The target is the glycerol uptake operon antiterminator from Bacillota.

Target sequence: MTKSKFLETLEISPINAAIKKEEDLNDLIGLDLSFVFVLSSDIIRLEDIVKKLQKQGKFPFVHTDMLTGMASNPILVDYFYKKFGNSCGILTTKNSIVEAAVRKDIRVVQRVFLIDSISVEVNIRSLKKNTPDAIEVMPGVIPKGIRFLKKEMKSIPIIAGGLVETKEEIMEALKAGGVGVSTTKKALWTL

Starting binder sequence: NARKRLRLVMIKVLVPFNEQMRKIQRRIAAAGGGASGEELRAELERVRREDDRVEAEFKAAIAAL

Here is the predicted structure of the unmutated complex.
């Protein structure tokens, strides 16, 4: 998927599924969702999980920090490029992986944790230096944090992730300037 | 992409209902019990029913695509 196609699709994708277990793939069948965040996986199951999602017409983002059996360093981007081409994206907290993914034109979403004001400032500086295709802000239920990031990072889509469990929380994230949410709550996948 | 766009429109239309319900909820919390709280709860229920009706209409339209 190209960056422009990703951005176009993301703007019409206010709800994105996040899955913790491979068995959750069955609950996605037939749902009109564009993106799925694979929050944990391993090197043995990775290819089959990605293939199953692609067969459902969905674009996976694999959380590479939580990929058992693979070192979380920039070489993994070359592996993803060789294995999947542009058919699988990367979800990561790591700046070095974002930088490598941007260089390879691999879709990359960076997870950013809103812990305190100092860490937020450091995160903004890093995001301006190595800009991902989108930001997943964690937790996704702090509208002030979303508004602040949107103001500081005007050109980058913000996905509200973590603890998004209700329709109200989705609405508040969008009002705050988020492009959408990511949620493990299956009831929200059909909203 | 017609379904995705219509779902996005639905969600955007529902945002003002959410805001209205939150404002009423804050007024209920400030009022506590009593007659003014009862009137606010009735208003909240009317807004909830309209939100549900609008969502159902959009979902029927999406399903028809």
């Amino acid at each position: 998927m190209t960056k422009s196609k990703f951005l176009e699709t993301l703007e019409i994708s206010p709800i994105n599924a996040a899955i913790k277990k491979e068995e959750d793939l069955n609950d996605l069948i037939g749902l009109d969702l564009s993106f799925v965040f694979v929050l944990s996986s391993d090197i043995i199951r990775l290819e089959d999980i990605v293939k199953k999602l692609q067969k459902q017409g969905k674009f996976p983002f694999v959380h590479t920090d939580m990929l058992t059996g693979m070192a979380s360093n920039p070489i993994l981007v070359d592996y993803f490029y060789k294995k999947f081409g542009n058919s699988c994206g990367i979800l990561t907290t790591k700046n070095s992986i974002v930088e490598a993914a941007v260089r390879k034109d691999i879709r990359v979403v960076q997870r950013v944790f809103l812990i305190d004001s100092i860490s937020v400032e450091v995160n903004i500086r890093s995001l301006k230096k190595n800009t991902p295709d989108a930001i997943e802000v964690m937790p996704g239920v702090i509208p002030k944090g979303i508004r602040f990031l949107k103001k500081e990072m005007k050109s980058i889509p913000i996905i509200a992730g973590g603890l998004v469990e209700t329709k109200e929380e989705i609405m508040e994230a969008l009002k705050a300037g988020g492009v959408g949410v990511s949620t493990t709550k299956k009831a929200l996948w059909t909203l | 992409n017609a379904r995705k766009r219509l779902r996005l429109v639905m969600i955007k239309v529902l945002v003002p209902f959410n805001e209205q319900m939150r404002k009423i909820q804050r007024r209920i919390a400030a009022a506590g019990g009593g007659a003014s709280g009862e009137e606010l709860r009735a208003e909240l229920e009317r807004v909830r029913r309209e939100d549900d009706r609008v969502e159902a209409e959009f979902k029927a339209a999406i399903a028809a695509l």

All structures and outcomes here are computed, not measured in an assay.

Problem. Binder E19 forms a salt bridge with target K175, and D51 with target K167. Would ordering E to D at position 19 with D to S at position 51 give a better binder?

Solution. Yes, a better one is predicted. D19 keeps the bridge and packs against K175, though near the like charge of target E172, while S51 makes no steady contact. Neither mutation can be credited alone. This mutant becomes the template, the best design so far, on which further mutations are made.

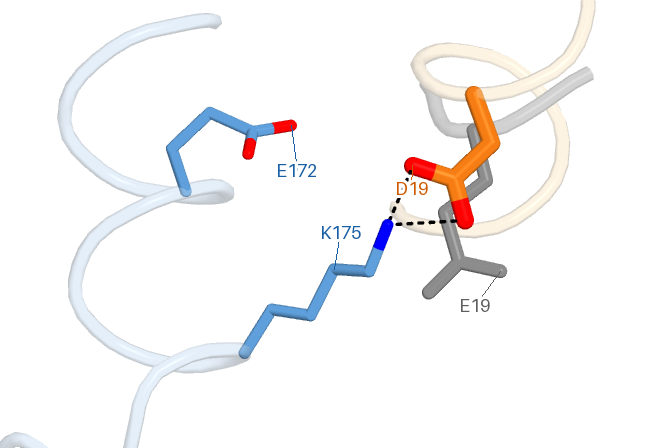
E to D at position 19 beside target E172 and K175, with the old side chain gray, the new one orange and target residues blue. Each close-up shows one of several predicted models, with close polar atoms joined by dashes; a bond that most other predictions lack is treated as absent in the text.

Problem. Binder R7 pairs with target D32 and hydrogen-bonds to target L191's backbone; N18 touches target E168, M171 and E172. What do R to T at position 7 and N to G at position 18 do to the complex?

Solution. They are predicted to weaken it greatly, leaving no reliable pose. Threonine probably lacks arginine's reach, and glycine may loosen the helix. The template stands.

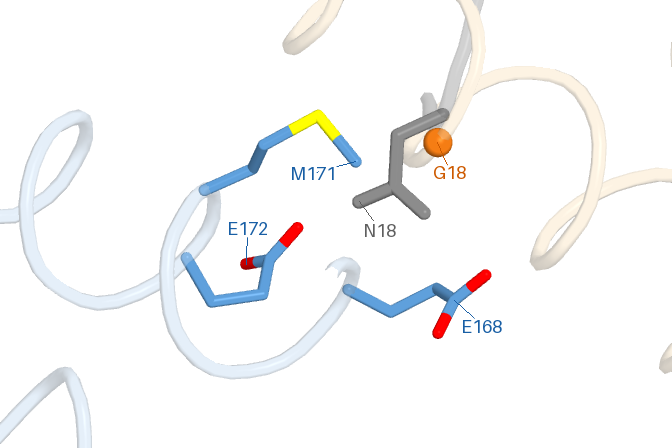
N to G at position 18, overlaid on the template's pose, with target E168, M171 and E172.

Problem. Binder V9 and K12 make no steady target contact. With V to E at position 9 and K to R at position 12, is binding tighter or looser?

Solution. Tighter, by prediction. Neither new residue engages the target, so contacts do not explain the gain. This becomes the template.

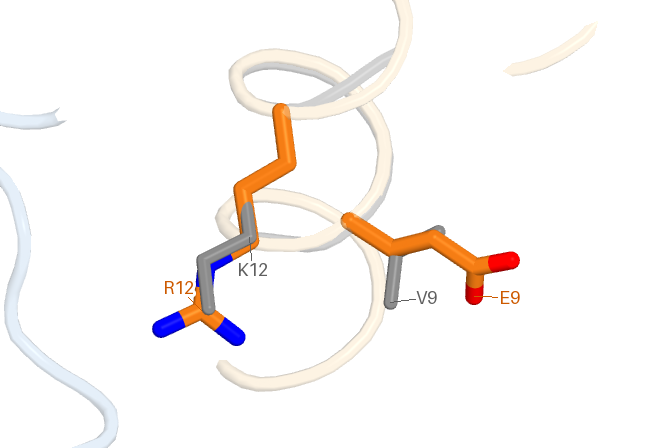
V to E at position 9 and K to R at position 12, with no target residue close enough to draw.

Problem. Binder R5 rests against target I12, and L8 against target P14. What would you expect from R to L at position 5 and L to F at position 8?

Solution. Much weaker predicted binding. L5 retains I12 and F8 touches both I12 and P14, but binder K4 loses its salt bridge to target D32. The bulkier ring may shift the helix. The template stays.

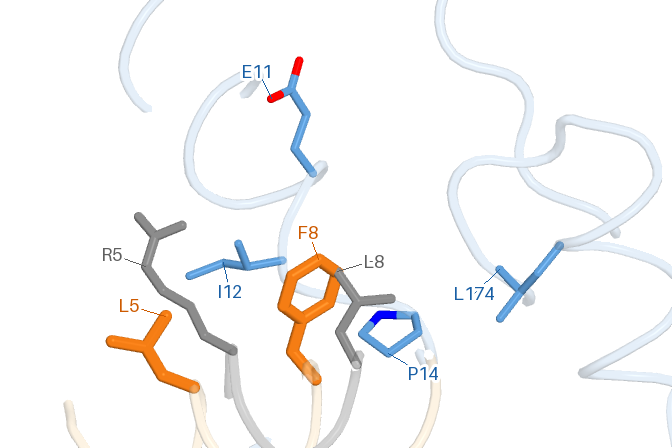
R to L at position 5 and L to F at position 8, with target I12 and P14.

Problem. Binder K4 packs against target I12 and D32, pairing with the latter's charge; E55 pairs with target K167. Is binding preserved with K to R at position 4 and E to L at position 55?

Solution. No, predicted binding falls sharply. R4 keeps the salt bridge and hydrogen-bonds to target S34, but L55 only grazes K167. Losing that charge pair is a plausible cause, and neither mutation is kept.

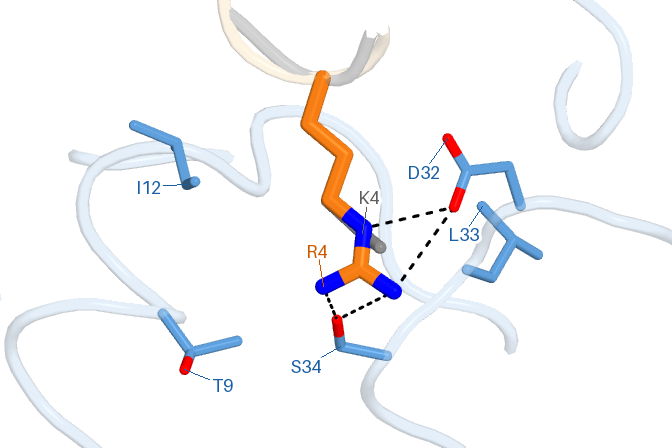
K to R at position 4, with target I12, D32 and S34.

Problem. Binder N18 lies against target E168 and M171, and D19 bridges to target K175. Would N to T at position 18 with D to E at position 19 make a better binder?

Solution. No, a far worse one is predicted. Both positions keep these contacts, which leaves the drop unexplained, though branched threonine generally suits helices poorly. The template holds.

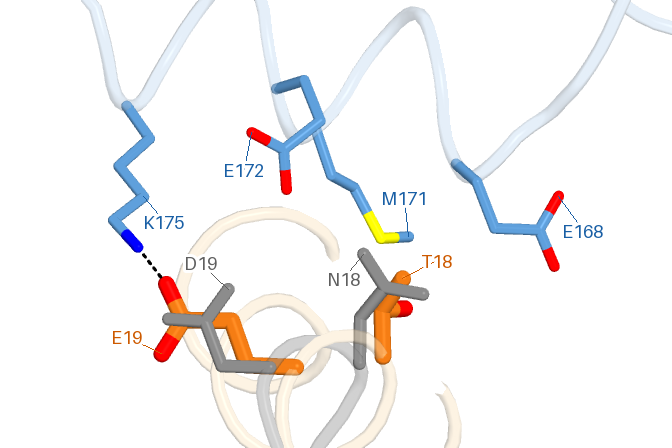
N to T at position 18 and D to E at position 19, with target E168, M171, E172 and K175.

Problem. Binder R7 holds target D32 and L191, while D19 holds target K175. What do R to V at position 7 and D to M at position 19 do to the complex?

Solution. They greatly weaken it in the prediction, and its arrangement becomes uncertain. Neither hydrophobic replacement can form a salt bridge, which probably matters. Both are dropped.

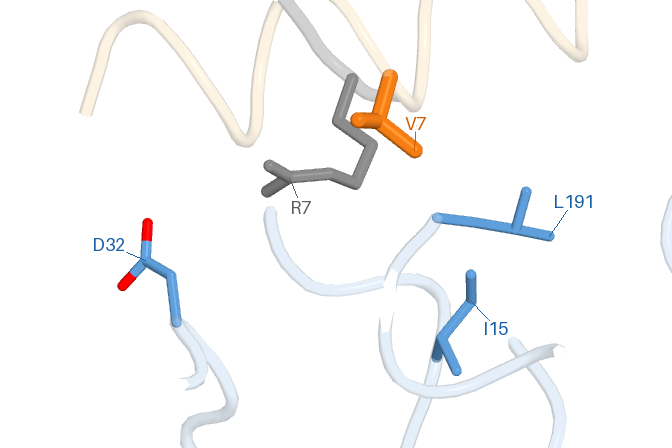
R to V at position 7, with target D32 and L191.

Problem. Binder L14 grazes target M171, and E55 pairs with target K167. With L to F at position 14 and E to D at position 55, is binding tighter or looser?

Solution. Far looser, by prediction, with no trustworthy pose. The ring may crowd the interface, or the shorter acid may reach less well. The template remains.

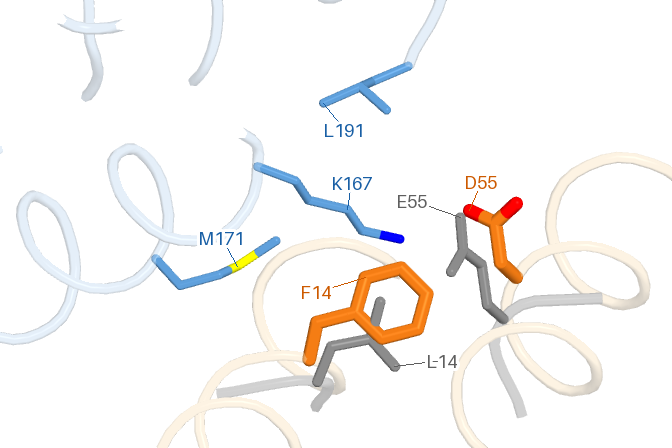
L to F at position 14 and E to D at position 55, with target K167 and M171.

Problem. Starting from those same contacts, what would you expect from L to Q at position 14 with E to D at position 55?

Solution. Weaker predicted binding, so the template stays. Q14 packs against target M171 and D55 still bridges to target K167, while binder I11 loses target L191. This mutant differs from the previous one only at position 14, suggesting that flexible glutamine fits there more easily than phenylalanine.

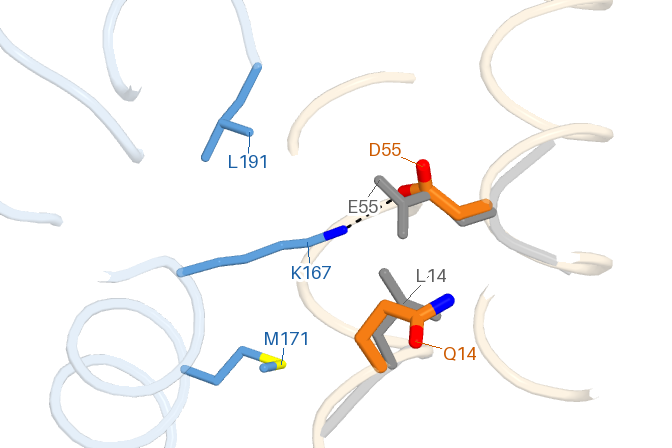
L to Q at position 14 and E to D at position 55, with target K167, M171 and L191.

Problem. Binder K4 and R7 both pair with target D32. Is binding preserved with K to R at position 4 and R to I at position 7?

Solution. No, it is predicted to be much reduced, without a dependable pose. R4 kept its bridge in an earlier mutant, so suspicion falls more on losing R7. Neither mutation is kept.

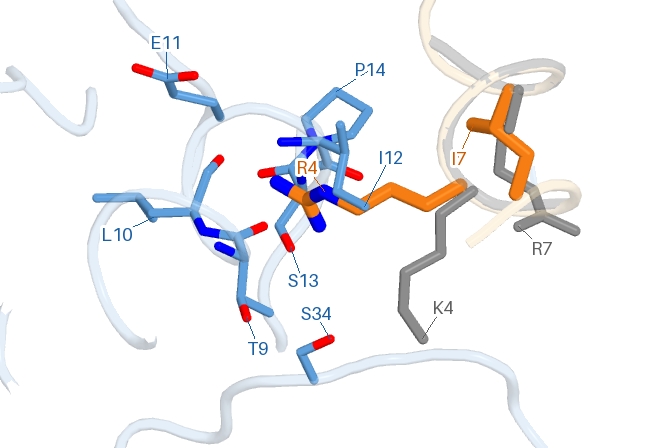
K to R at position 4 and R to I at position 7, overlaid on the template's pose, with target I12, P14 and S34.

Problem. Besides pairing with target D32, binder K4 touches target I12, and R7 target L191. Would K to L at position 4 with R to Y at position 7 give a better binder?

Solution. No, the prediction is far worse and the placement uncertain. D32 probably suffers from losing both positive partners. The template stands.

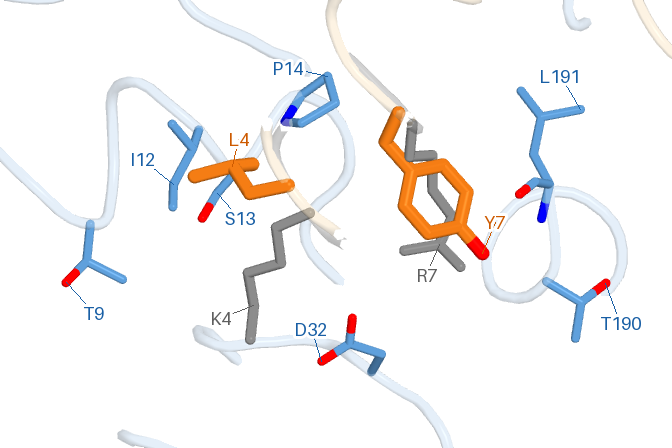
K to L at position 4 and R to Y at position 7, overlaid on the template's pose, with target I12, D32 and L191.

Problem. Binder R3 brushes target D32, and L14 brushes target M171. What do R to N at position 3 and L to F at position 14 do to the complex?

Solution. They are predicted to weaken it greatly, and no convincing pose emerges. Both F14 mutants behave this way, pointing to the ring without clearing N3. Both mutations are discarded.

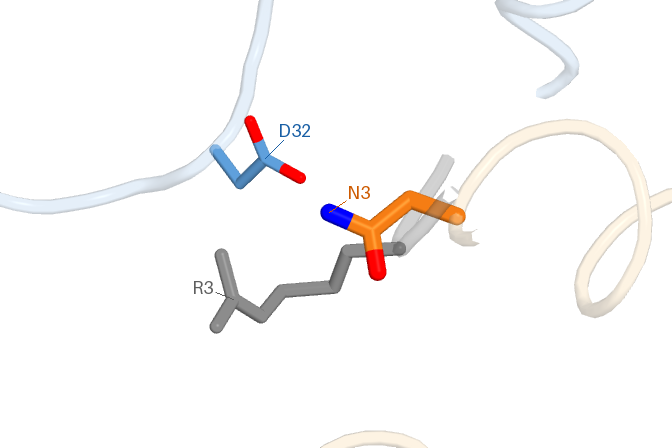
R to N at position 3, overlaid on the template's pose, with target D32.

Problem. Binder N18 touches target E168 and M171; F17 and A61 have no steady target contact. With F to L at position 17, N to Y at position 18 and A to R at position 61, is binding tighter or looser?

Solution. Tighter, by prediction. Y18 spans target K167, E168 and M171, while L17 and R61 make no steady contact. Binder L14 and V15 gain packing on target M171 and L174 respectively, though binder I11 loses some. The ring plausibly covers methionine and the carbon stems of the charged side chains. All three mutations enter the template.

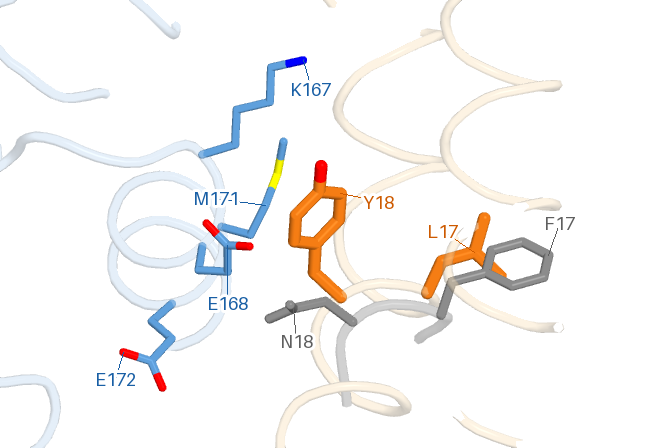
F to L at position 17 and N to Y at position 18, with target K167, E168 and M171.

Problem. Binder Y18 covers target K167, E168 and M171; R41 has no steady target contact. What would you expect from Y to N at position 18 and R to Q at position 41?

Solution. Weaker predicted binding. N18 keeps only M171 of the three and hydrogen-bonds to target E172; Q41 gains nothing. Binder L14 and V15 lose their added packing, so the bond seems poor compensation. The template stays.

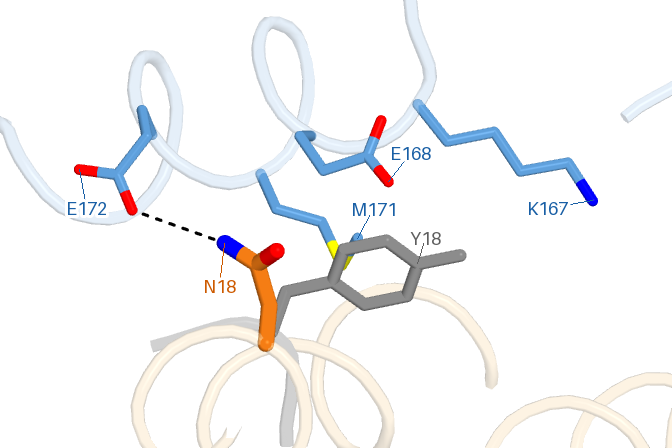
Y to N at position 18, with target K167, E168, M171 and E172.

Problem. Binder Q25, unlike Y18, has no steady target contact. Is binding preserved with Y to N at position 18 and Q to K at position 25?

Solution. No, predicted binding is reduced. K25 finds no partner, and N18 touches target E168, M171 and E172 but misses K167. Lost ring packing is again the likely cause, and the template holds.

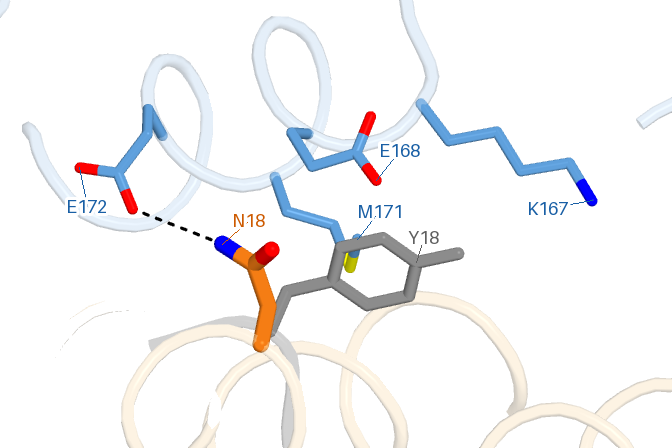
Y to N at position 18, among target K167, E168, M171 and E172.

Problem. Binder E38 also lacks steady target contact. Would Y to N at position 18 with E to S at position 38 give a better binder?

Solution. No, a worse one is predicted. N18 touches only target M171, and S38 nothing steadily. The same decline alongside different noncontacting mutations strongly implicates the loss of tyrosine. The template remains.

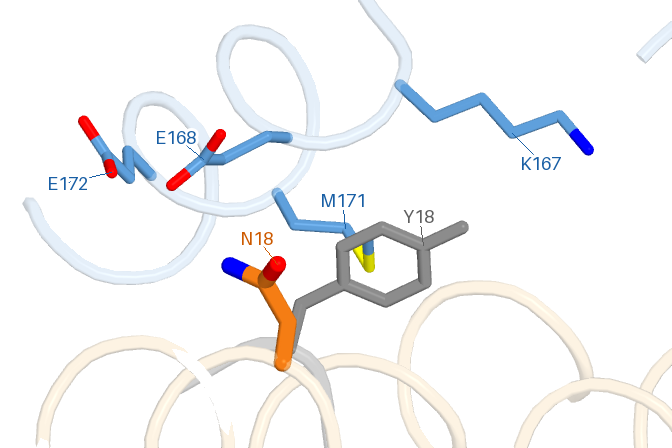
Y to N at position 18, near target K167, E168, M171 and E172.

Problem. Binder Y18 packs against target K167, E168 and M171, and E55 pairs with K167. What do Y to D at position 18 and E to D at position 55 do to the complex?

Solution. They are predicted to weaken it greatly, with no reliable pose. D18 gives up the ring and probably faces repulsion from target E168 and E172, though D55 may contribute. Neither is kept.

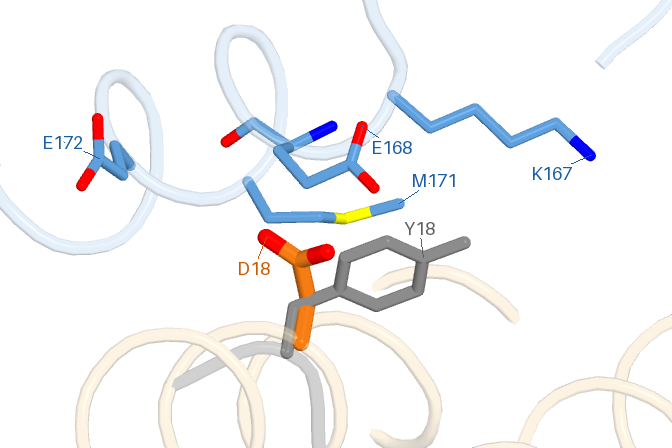
Y to D at position 18, overlaid on the template's pose, with target K167, E168, M171 and E172.

The best design overall carries E9, R12, L17, Y18, D19, S51 and R61. It is predicted to bind far better than the start, with a confidently modelled interface.

Final binder sequence: NARKRLRLEMIRVLVPLYDQMRKIQRRIAAAGGGASGEELRAELERVRRESDRVEAEFKARIAAL

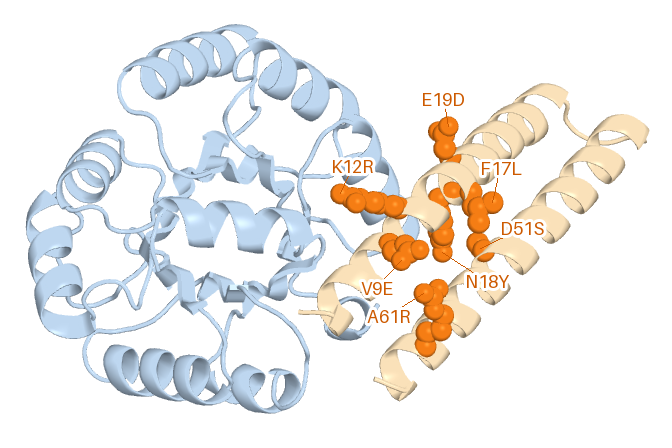
The whole final complex, target pale blue and binder pale orange, with side chains that differ from the start as orange spheres.

Against this target, the predictions favor a helix with a hydrophobic middle and charged anchors on either side. Positive binder residues K4 and R7 pair with target D32, and R7 also holds target L191's backbone. Binder L8, I11, L14 and V15 cover target I12, P14, I15, M171 and L174. Tyrosine at position 18, the best-supported single choice, lies across target K167, E168 and M171. Beyond it, binder D19 pairs with target K175 and R22 with target E172, while E55 on the second helix pairs with target K167; the acid at position 51 appears dispensable.

The predictions disfavor uncharged replacements at positions 7, 19 and 55, phenylalanine at 8 or 14, and small or acidic residues at 18, although each was tried only alongside another mutation.